# Fitting a minibinder to an HxlR-type helix-turn-helix protein

A protein surface that mixes leucines and aromatic rings with polar and charged groups poses a chemical problem: a partner must match its shape and compensate for the water it displaces. The target here, an HTH hxlR-type domain-containing protein from Sphingomonadaceae, presents such a surface, built mostly from helices.

Target sequence: MSPSDRAFSSGVTTPRDPLGLLEGRWILQILLRLKDNDLRFSDLRAALPAISANVLAQRMRDLEAAGLVRRLYLPPPAASQVYALAPSADSLRPALEYLAHWRARHRARAHQEPA

The binder has 70 residues and meets the target through its second and third helices and the loop between them.

Starting sequence: SEEEKEALIKELMETYDKAIKKAEEEGDTESAKIYKMGKKIMKKFIKERPDEVSEEPLRKAIAALKEPLQ

A model of the two together, with the target as the first chain:
Amino acid sequence: MSPSDRAFSSGVTTPRDPLGLLEGRWILQILLRLKDNDLRFSDLRAALPAISANVLAQRMRDLEAAGLVRRLYLPPPAASQVYALAPSADSLRPALEYLAHWRARHRARAHQEPA
Amino acid sequence: SEEEKEALIKELMETYDKAIKKAEEEGDTESAKIYKMGKKIMKKFIKERPDEVSEEPLRKAIAALKEPLQ
Repeated sequence: MSPSDRAFSSGVTTPRDPLGLLEGRWILQILLRLKDNDLRFSDLRAALPAISANVLAQRMRDLEAAGLVRRLYLPPPAASQVYALAPSADSLRPALEYLAHWRARHRARAHQEPA
Repeated sequence: SEEEKEALIKELMETYDKAIKKAEEEGDTESAKIYKMGKKIMKKFIKERPDEVSEEPLRKAIAALKEPLQ
């Protein structure tokens, strides 16, 4: 056990545990969308049409609390809010790049119209 | 080959462990936690979809993890 893990000696997993967060529904899909683009809430809903607005809002709060996502406020005239990967999410990028590569290959095979 | 993929998977896990250790030694507990999250994601994917694991994405992930290690 490292000194940095002393806070976890209780062994209790909570809904907001960052390690458990990444296994939640929609979390990796949201992160993959934000990997390359800063997106408005409405953009995320359009990209993930099966997610309800309430669930997406909760997932974004959870991702912000975990330090993986941040809000950026665009000045006038756009005067809008976008979500971006937080700088601390850079440690996660190698895994996100791997998953993005896999999804692109899987999606290409699924959309091919074989003879 | 299967032998090459297994060697790359082993190297990937070792590289994650080095990144975690370095972050912990530097007191960057947030990065260490996030590297651990990434390691978990990779282990889960590799375990659940072994036939979809390919060498080039593994090499890219390893290279990206090694950049901060210098």

Each mutant is compared with the parent sequence, the best design up to that point. All structures and effects on binding are computed, and none has been tested by experiment.

## 1. Y35A

The binder is changed by Y35A in helix 2, where the tyrosine rests against target S91. Impaired binding is predicted to follow. The mutant cannot be placed reliably on the target, but losing the ring plausibly leaves a gap.

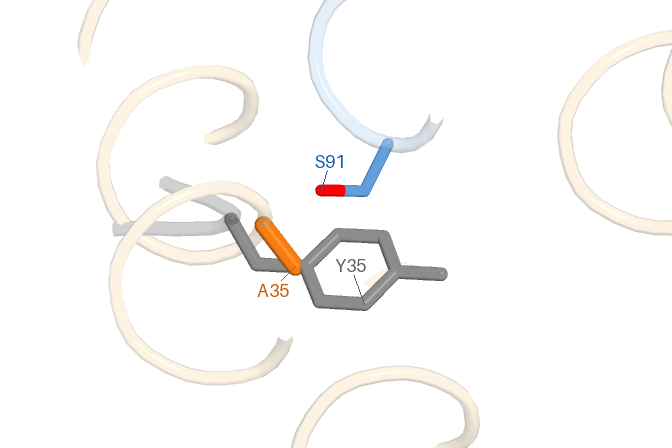
Y35A beside target S91, with the old side chain gray, the new one orange and the target's residues blue. Here and below, any dashes link polar atoms that lie close in one sampled model; the discussion ignores those that don't recur across predictions.

## 2. Y16I

Binder Y16, in helix 1, only grazes target P94 and A95. Predicted affinity following Y16I turns out lower. No dependable binding geometry emerges; the tyrosine may matter chiefly in supporting the binder's fold.

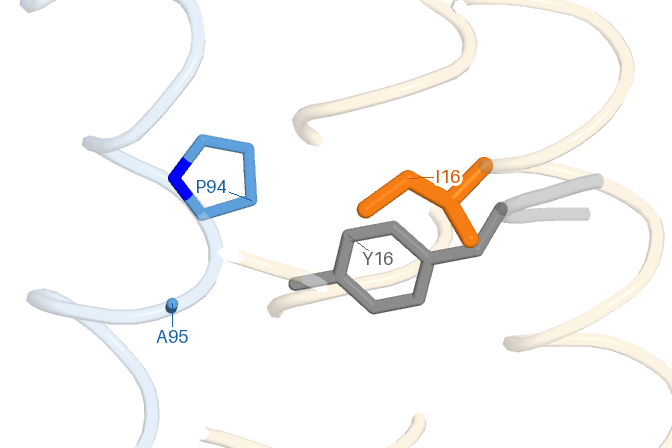
Y16I near target P94 and A95.

## 3. R49N

R49N shortens a binder loop residue that lies against target W102. Modelled affinity falls relative to the parent sequence. The new contacts are uncertain, though asparagine probably lacks the reach to cover the indole ring.

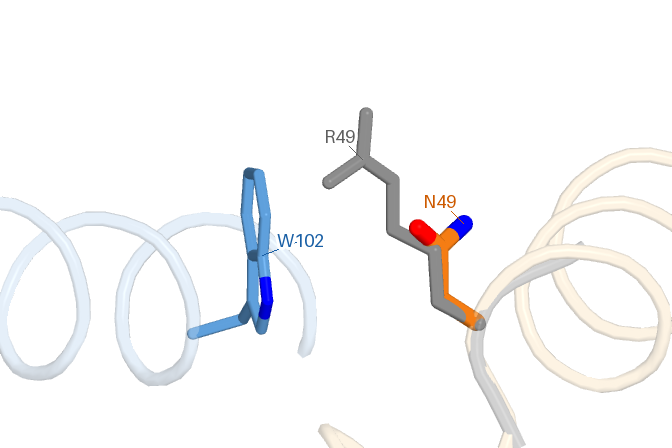
R49N, overlaid on the parent's pose, with target W102.

## 4. I41Y

I41Y alters a helix 2 residue nestled among target L22, L28 and L99. The computed outcome for engagement of the target is a loss. Without a trustworthy complex, one can only infer that a bulky, hydroxyl-bearing ring suits this leucine cluster poorly.

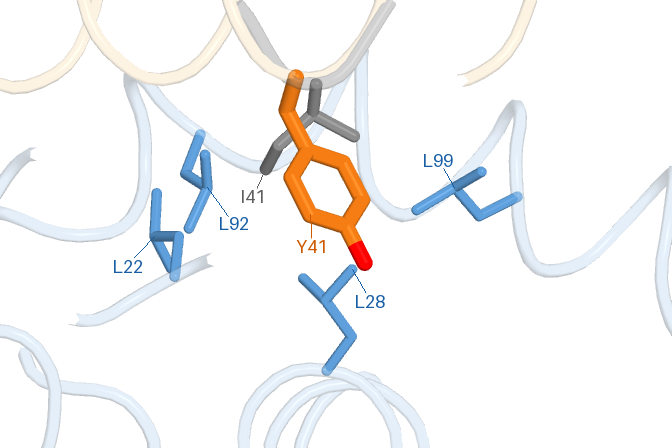
I41Y, overlaid on the parent's pose, with target L22, L28, L92 and L99.

## 5. E30L

E30L replaces a helix 2 glutamate that touches and hydrogen-bonds to target S88. The mutation is estimated to boost binding greatly, and it enters the parent sequence. Leucine still lies against S88, without the hydrogen bond, while binder I41 loses contact with target L99. Leucine probably covers this spot without the cost of stripping water from a carboxylate.

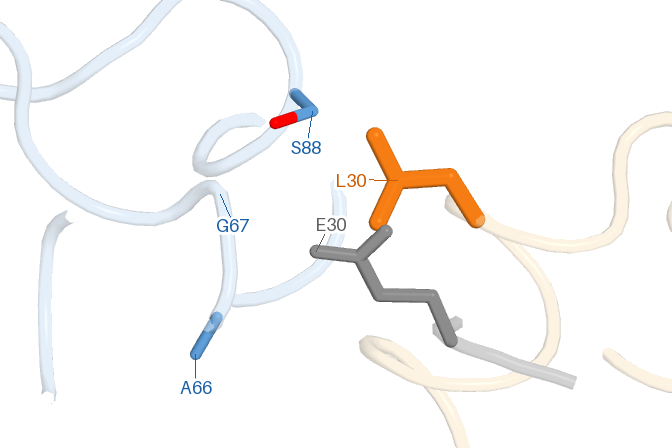
E30L with target A66, G67 and S88.

## 6. S54E

S54E places an acid in the binder's loop, where serine just brushes target Y98. The predicted consequence for complex formation is a gain, and the mutation is kept. E54 lies along target R105 and forms a salt bridge with it. Binder E52 also pairs with target R109, and binder I41 regains target L99. Charge complementarity is the likely benefit.

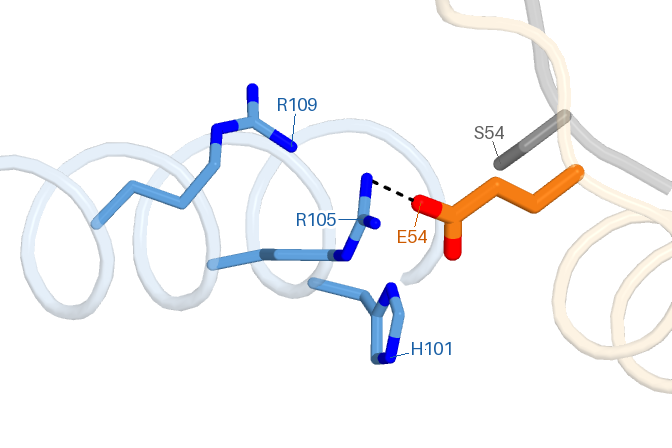
S54E with target H101, R105 and R109.

## 7. A61W

Helix 3 is changed by A61W, at an alanine that scarcely reaches target P94. Severe impairment of binding is predicted. Tryptophan contacts target P94, A95 and Y98, and binder K33 and K40 gain contacts elsewhere. However, binder M42 loses target A95 and Y98, and binder L65 loses P94. The indole seems to act as a wedge, displacing established packing.

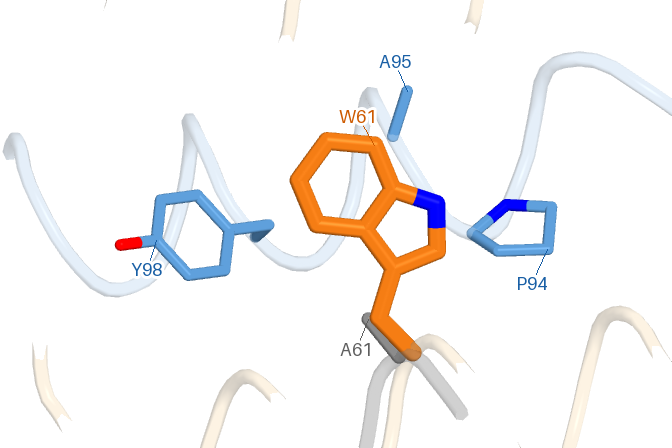
A61W with target P94, A95 and Y98.

## 8. E54A

E54A removes the loop carboxylate paired with target R105. Computed affinity turns out much lower. Alanine merely skims target Y98 and R105. Since both serine and alanine fare worse than glutamate, this position appears to need its charge, its reach or both.

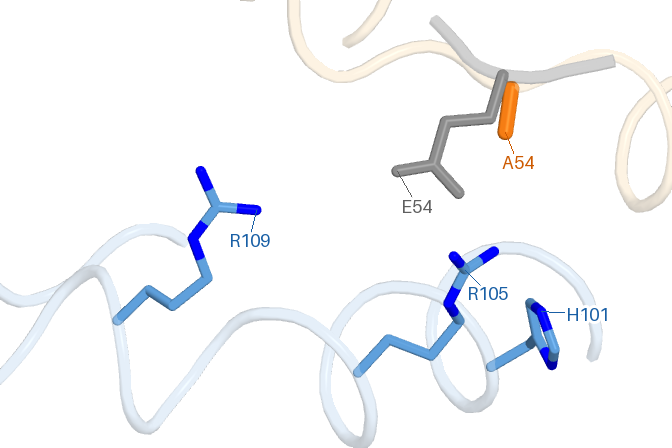
E54A with target H101, R105 and R109.

## 9. L30S

L30S puts a small polar residue in place of the leucine lying against target S88. Expected affinity falls. Serine makes no persistent contact with the target, suggesting that a neutral side chain also needs nonpolar bulk to serve here.

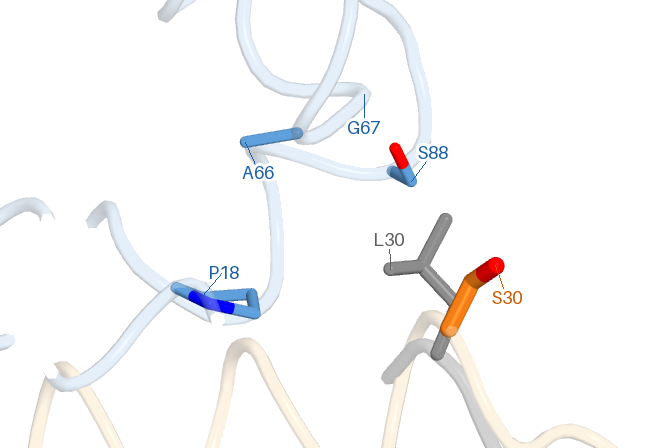
L30S with target P18, A66, G67 and S88.

## 10. L30E

L30E returns the same leucine, beside target S88, to the starting glutamate. The modelled outcome for binding is a loss. Glutamate now only grazes target A66, G67 and S88, and its earlier hydrogen bond is absent. This again points to a preference for a nonpolar side chain.

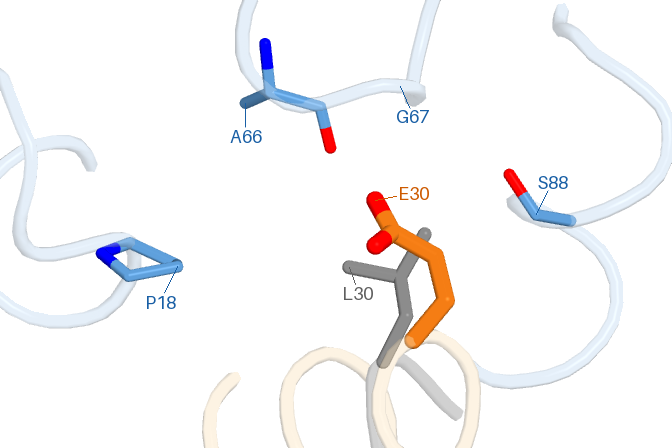
L30E with target P18, A66, G67 and S88.

## 11. I34K

Binder I34, in helix 2, fits against target L68, S88, S91 and L92. I34K is estimated to diminish binding sharply. Lysine retains only L68 and S88, while binder L30 loses S88 and binder E52 loses its salt bridge to target R109. A charge in this partly hydrophobic niche probably unsettles the wider interface.

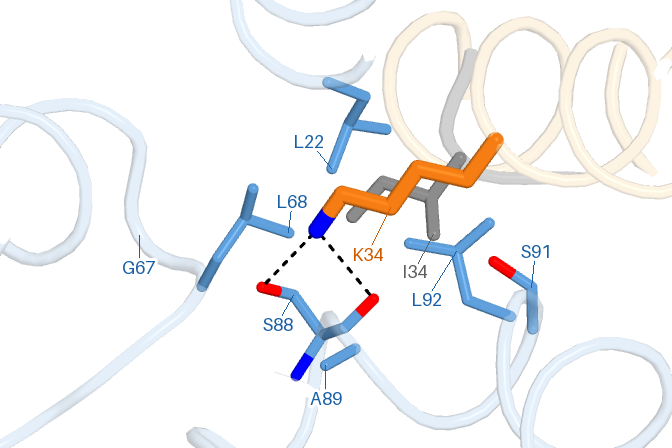
I34K among target residues including L68, S88, S91 and L92.

## 12. F45K

F45K replaces the helix 2 ring that meets target Y98, L99 and W102. The predicted consequence for complex formation is a large loss. Lysine keeps only L99, presumably because a flexible, charged chain cannot offer the target's aromatic residues a broad nonpolar face.

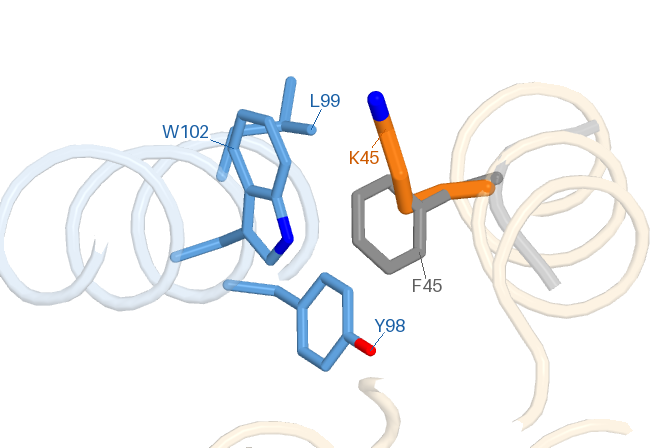
F45K with target Y98, L99 and W102.

## 13. T29E

The binder is changed by T29E, at a helix 2 position with no lasting target contact. Essentially no net effect on binding is predicted, and the parent sequence stands. Glutamate also stays clear of the target, which likely explains the tolerance.

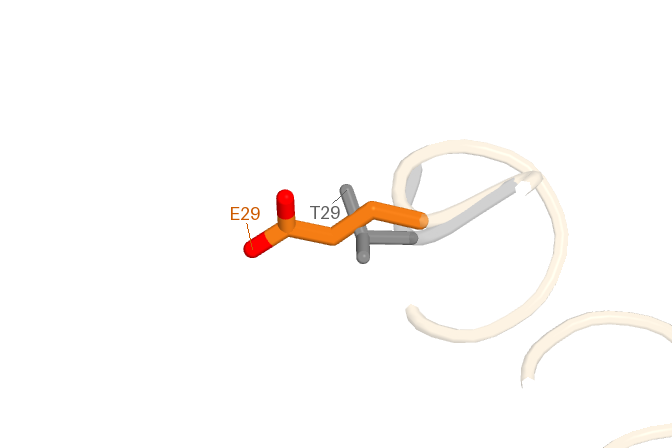
T29E, with no target residue near enough to be drawn.

## 14. S31K

Binder S31, in helix 2, lightly touches target S88 and S91. Predicted affinity following S31K turns out higher, and the mutation is carried forward. Lysine itself only brushes S91, but binder K33, K36 and K40 now meet target P18, L19 and L22, respectively. The local contacts do not explain the gain; a small shift of the helix might.

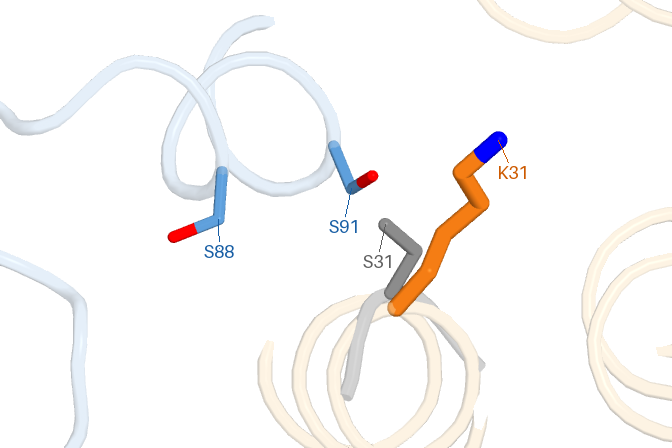
S31K with target S88 and S91.

## 15. P57A

Binder P57, in helix 3, leans on target Y98. For the P57A mutant, modelled affinity falls. Alanine still meets Y98, so the contacts leave the result unexplained, although proline's rigidity may help to position the helix.

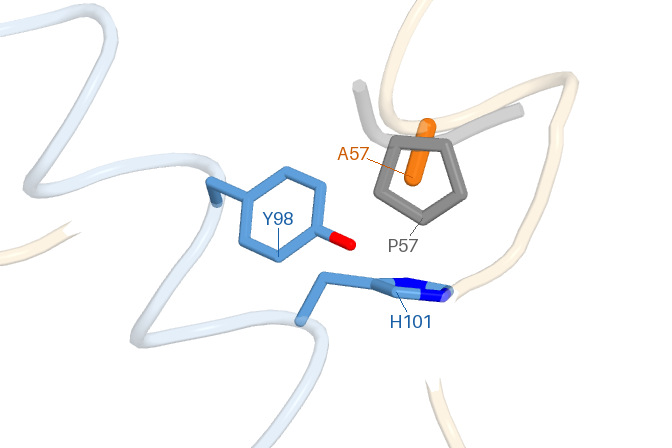
P57A with target Y98 and H101.

## 16. Y35H

Y35H substitutes a smaller, more polar ring for the tyrosine against target S91. The computed outcome is weaker engagement of the target. Histidine preserves the S91 contact, so the difference may lie in how fully each ring fills the space.

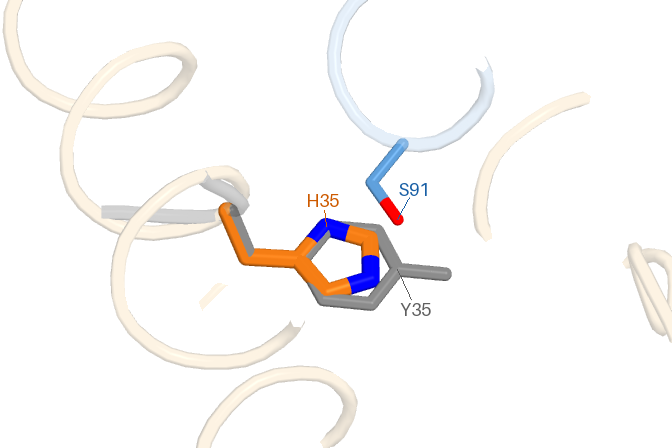
Y35H with target S91, the parent binder overlaid on the mutant's pose.

## 17. Y35N

Y35N exchanges that tyrosine, still resting on target S91, for a short amide. The mutation is estimated to diminish binding greatly. Asparagine forms a hydrogen bond to S91, which apparently cannot compensate for the ring. Together with alanine and histidine, it suggests that tyrosine's large aromatic surface is what matters.

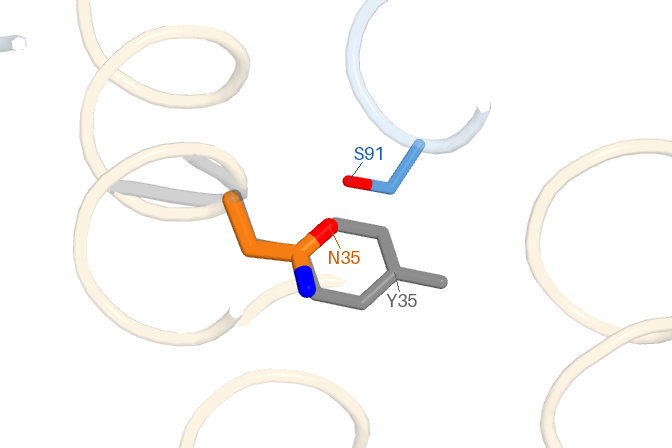
Y35N with target S91.

## 18. K36R

K36R conserves the charge of a helix 2 lysine lying against target L19. No appreciable difference in complex formation is predicted, so lysine stays. Arginine only skims L19, which suggests that close packing here contributes little.

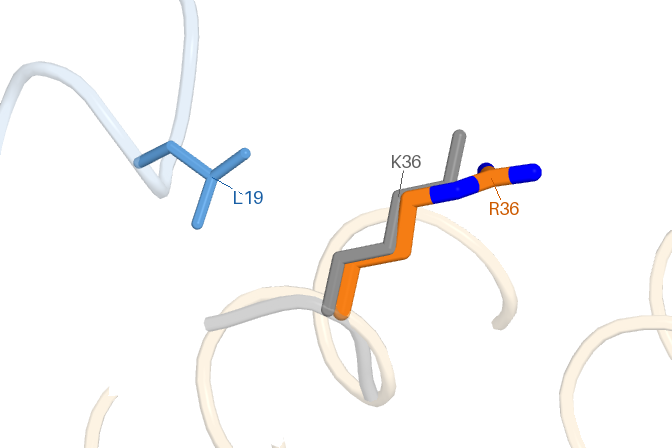
K36R with target L19.

## 19. F45L

The binder is changed by F45L, at the ring that contacts target Y98, L99 and W102. Impaired binding is expected to follow. Leucine holds Y98 and L99 but misses W102, and binder I41 loses L99. The penalty is milder than with lysine, suggesting that hydrophobicity does part of the job and the ring's size and shape do the rest.

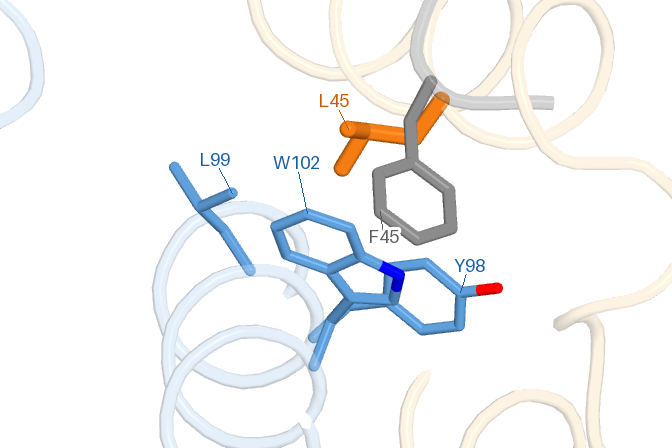
F45L with target Y98, L99 and W102.

## What the target asks of a binder

The best design is E30L/S31K/S54E. Its interface is modelled with confidence, and it is predicted to bind far better than the starting sequence.

Final sequence: SEEEKEALIKELMETYDKAIKKAEEEGDTLKAKIYKMGKKIMKKFIKERPDEVEEEPLRKAIAALKEPLQ

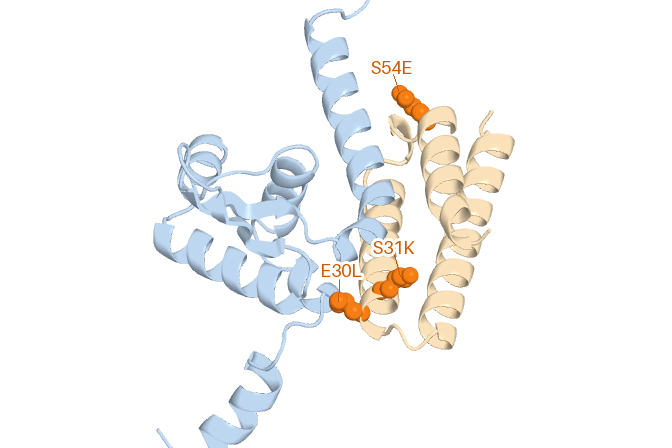
The whole final complex, with the target pale blue, the binder pale orange and the side chains that differ from the start as orange spheres.

The predictions favor a largely nonpolar face on binder helix 2. Aliphatic L30 covers target S88, while binder I34, M37 and I41 fit among the target's leucines. Large aromatic rings are preferred at binder Y35, against target S91, and at binder F45, against target Y98, L99 and W102. Helix 3 continues the packing over target P94 and Y98, with proline favored at binder position 57 and compact alanine at 61. Binder Y16 is worth retaining despite its slight contact.

In the binder's loop, the predictions favor long, charged side chains. R49 lies against target W102, E52 hydrogen-bonds to target W102 and H106, and E54 forms salt bridges with target R105 and R109. On helix 2, binder K40 pairs with target E23, and lysine is preferred to serine at position 31, perhaps indirectly.

The changes to avoid, by these predictions, are charge at binder positions 30, 34 and 45, bulky rings at 41 and 61, and smaller side chains at 35, 45, 49 and 54. At target S88 and S91, a hydrogen bond appears to be a poor exchange for well-fitted packing.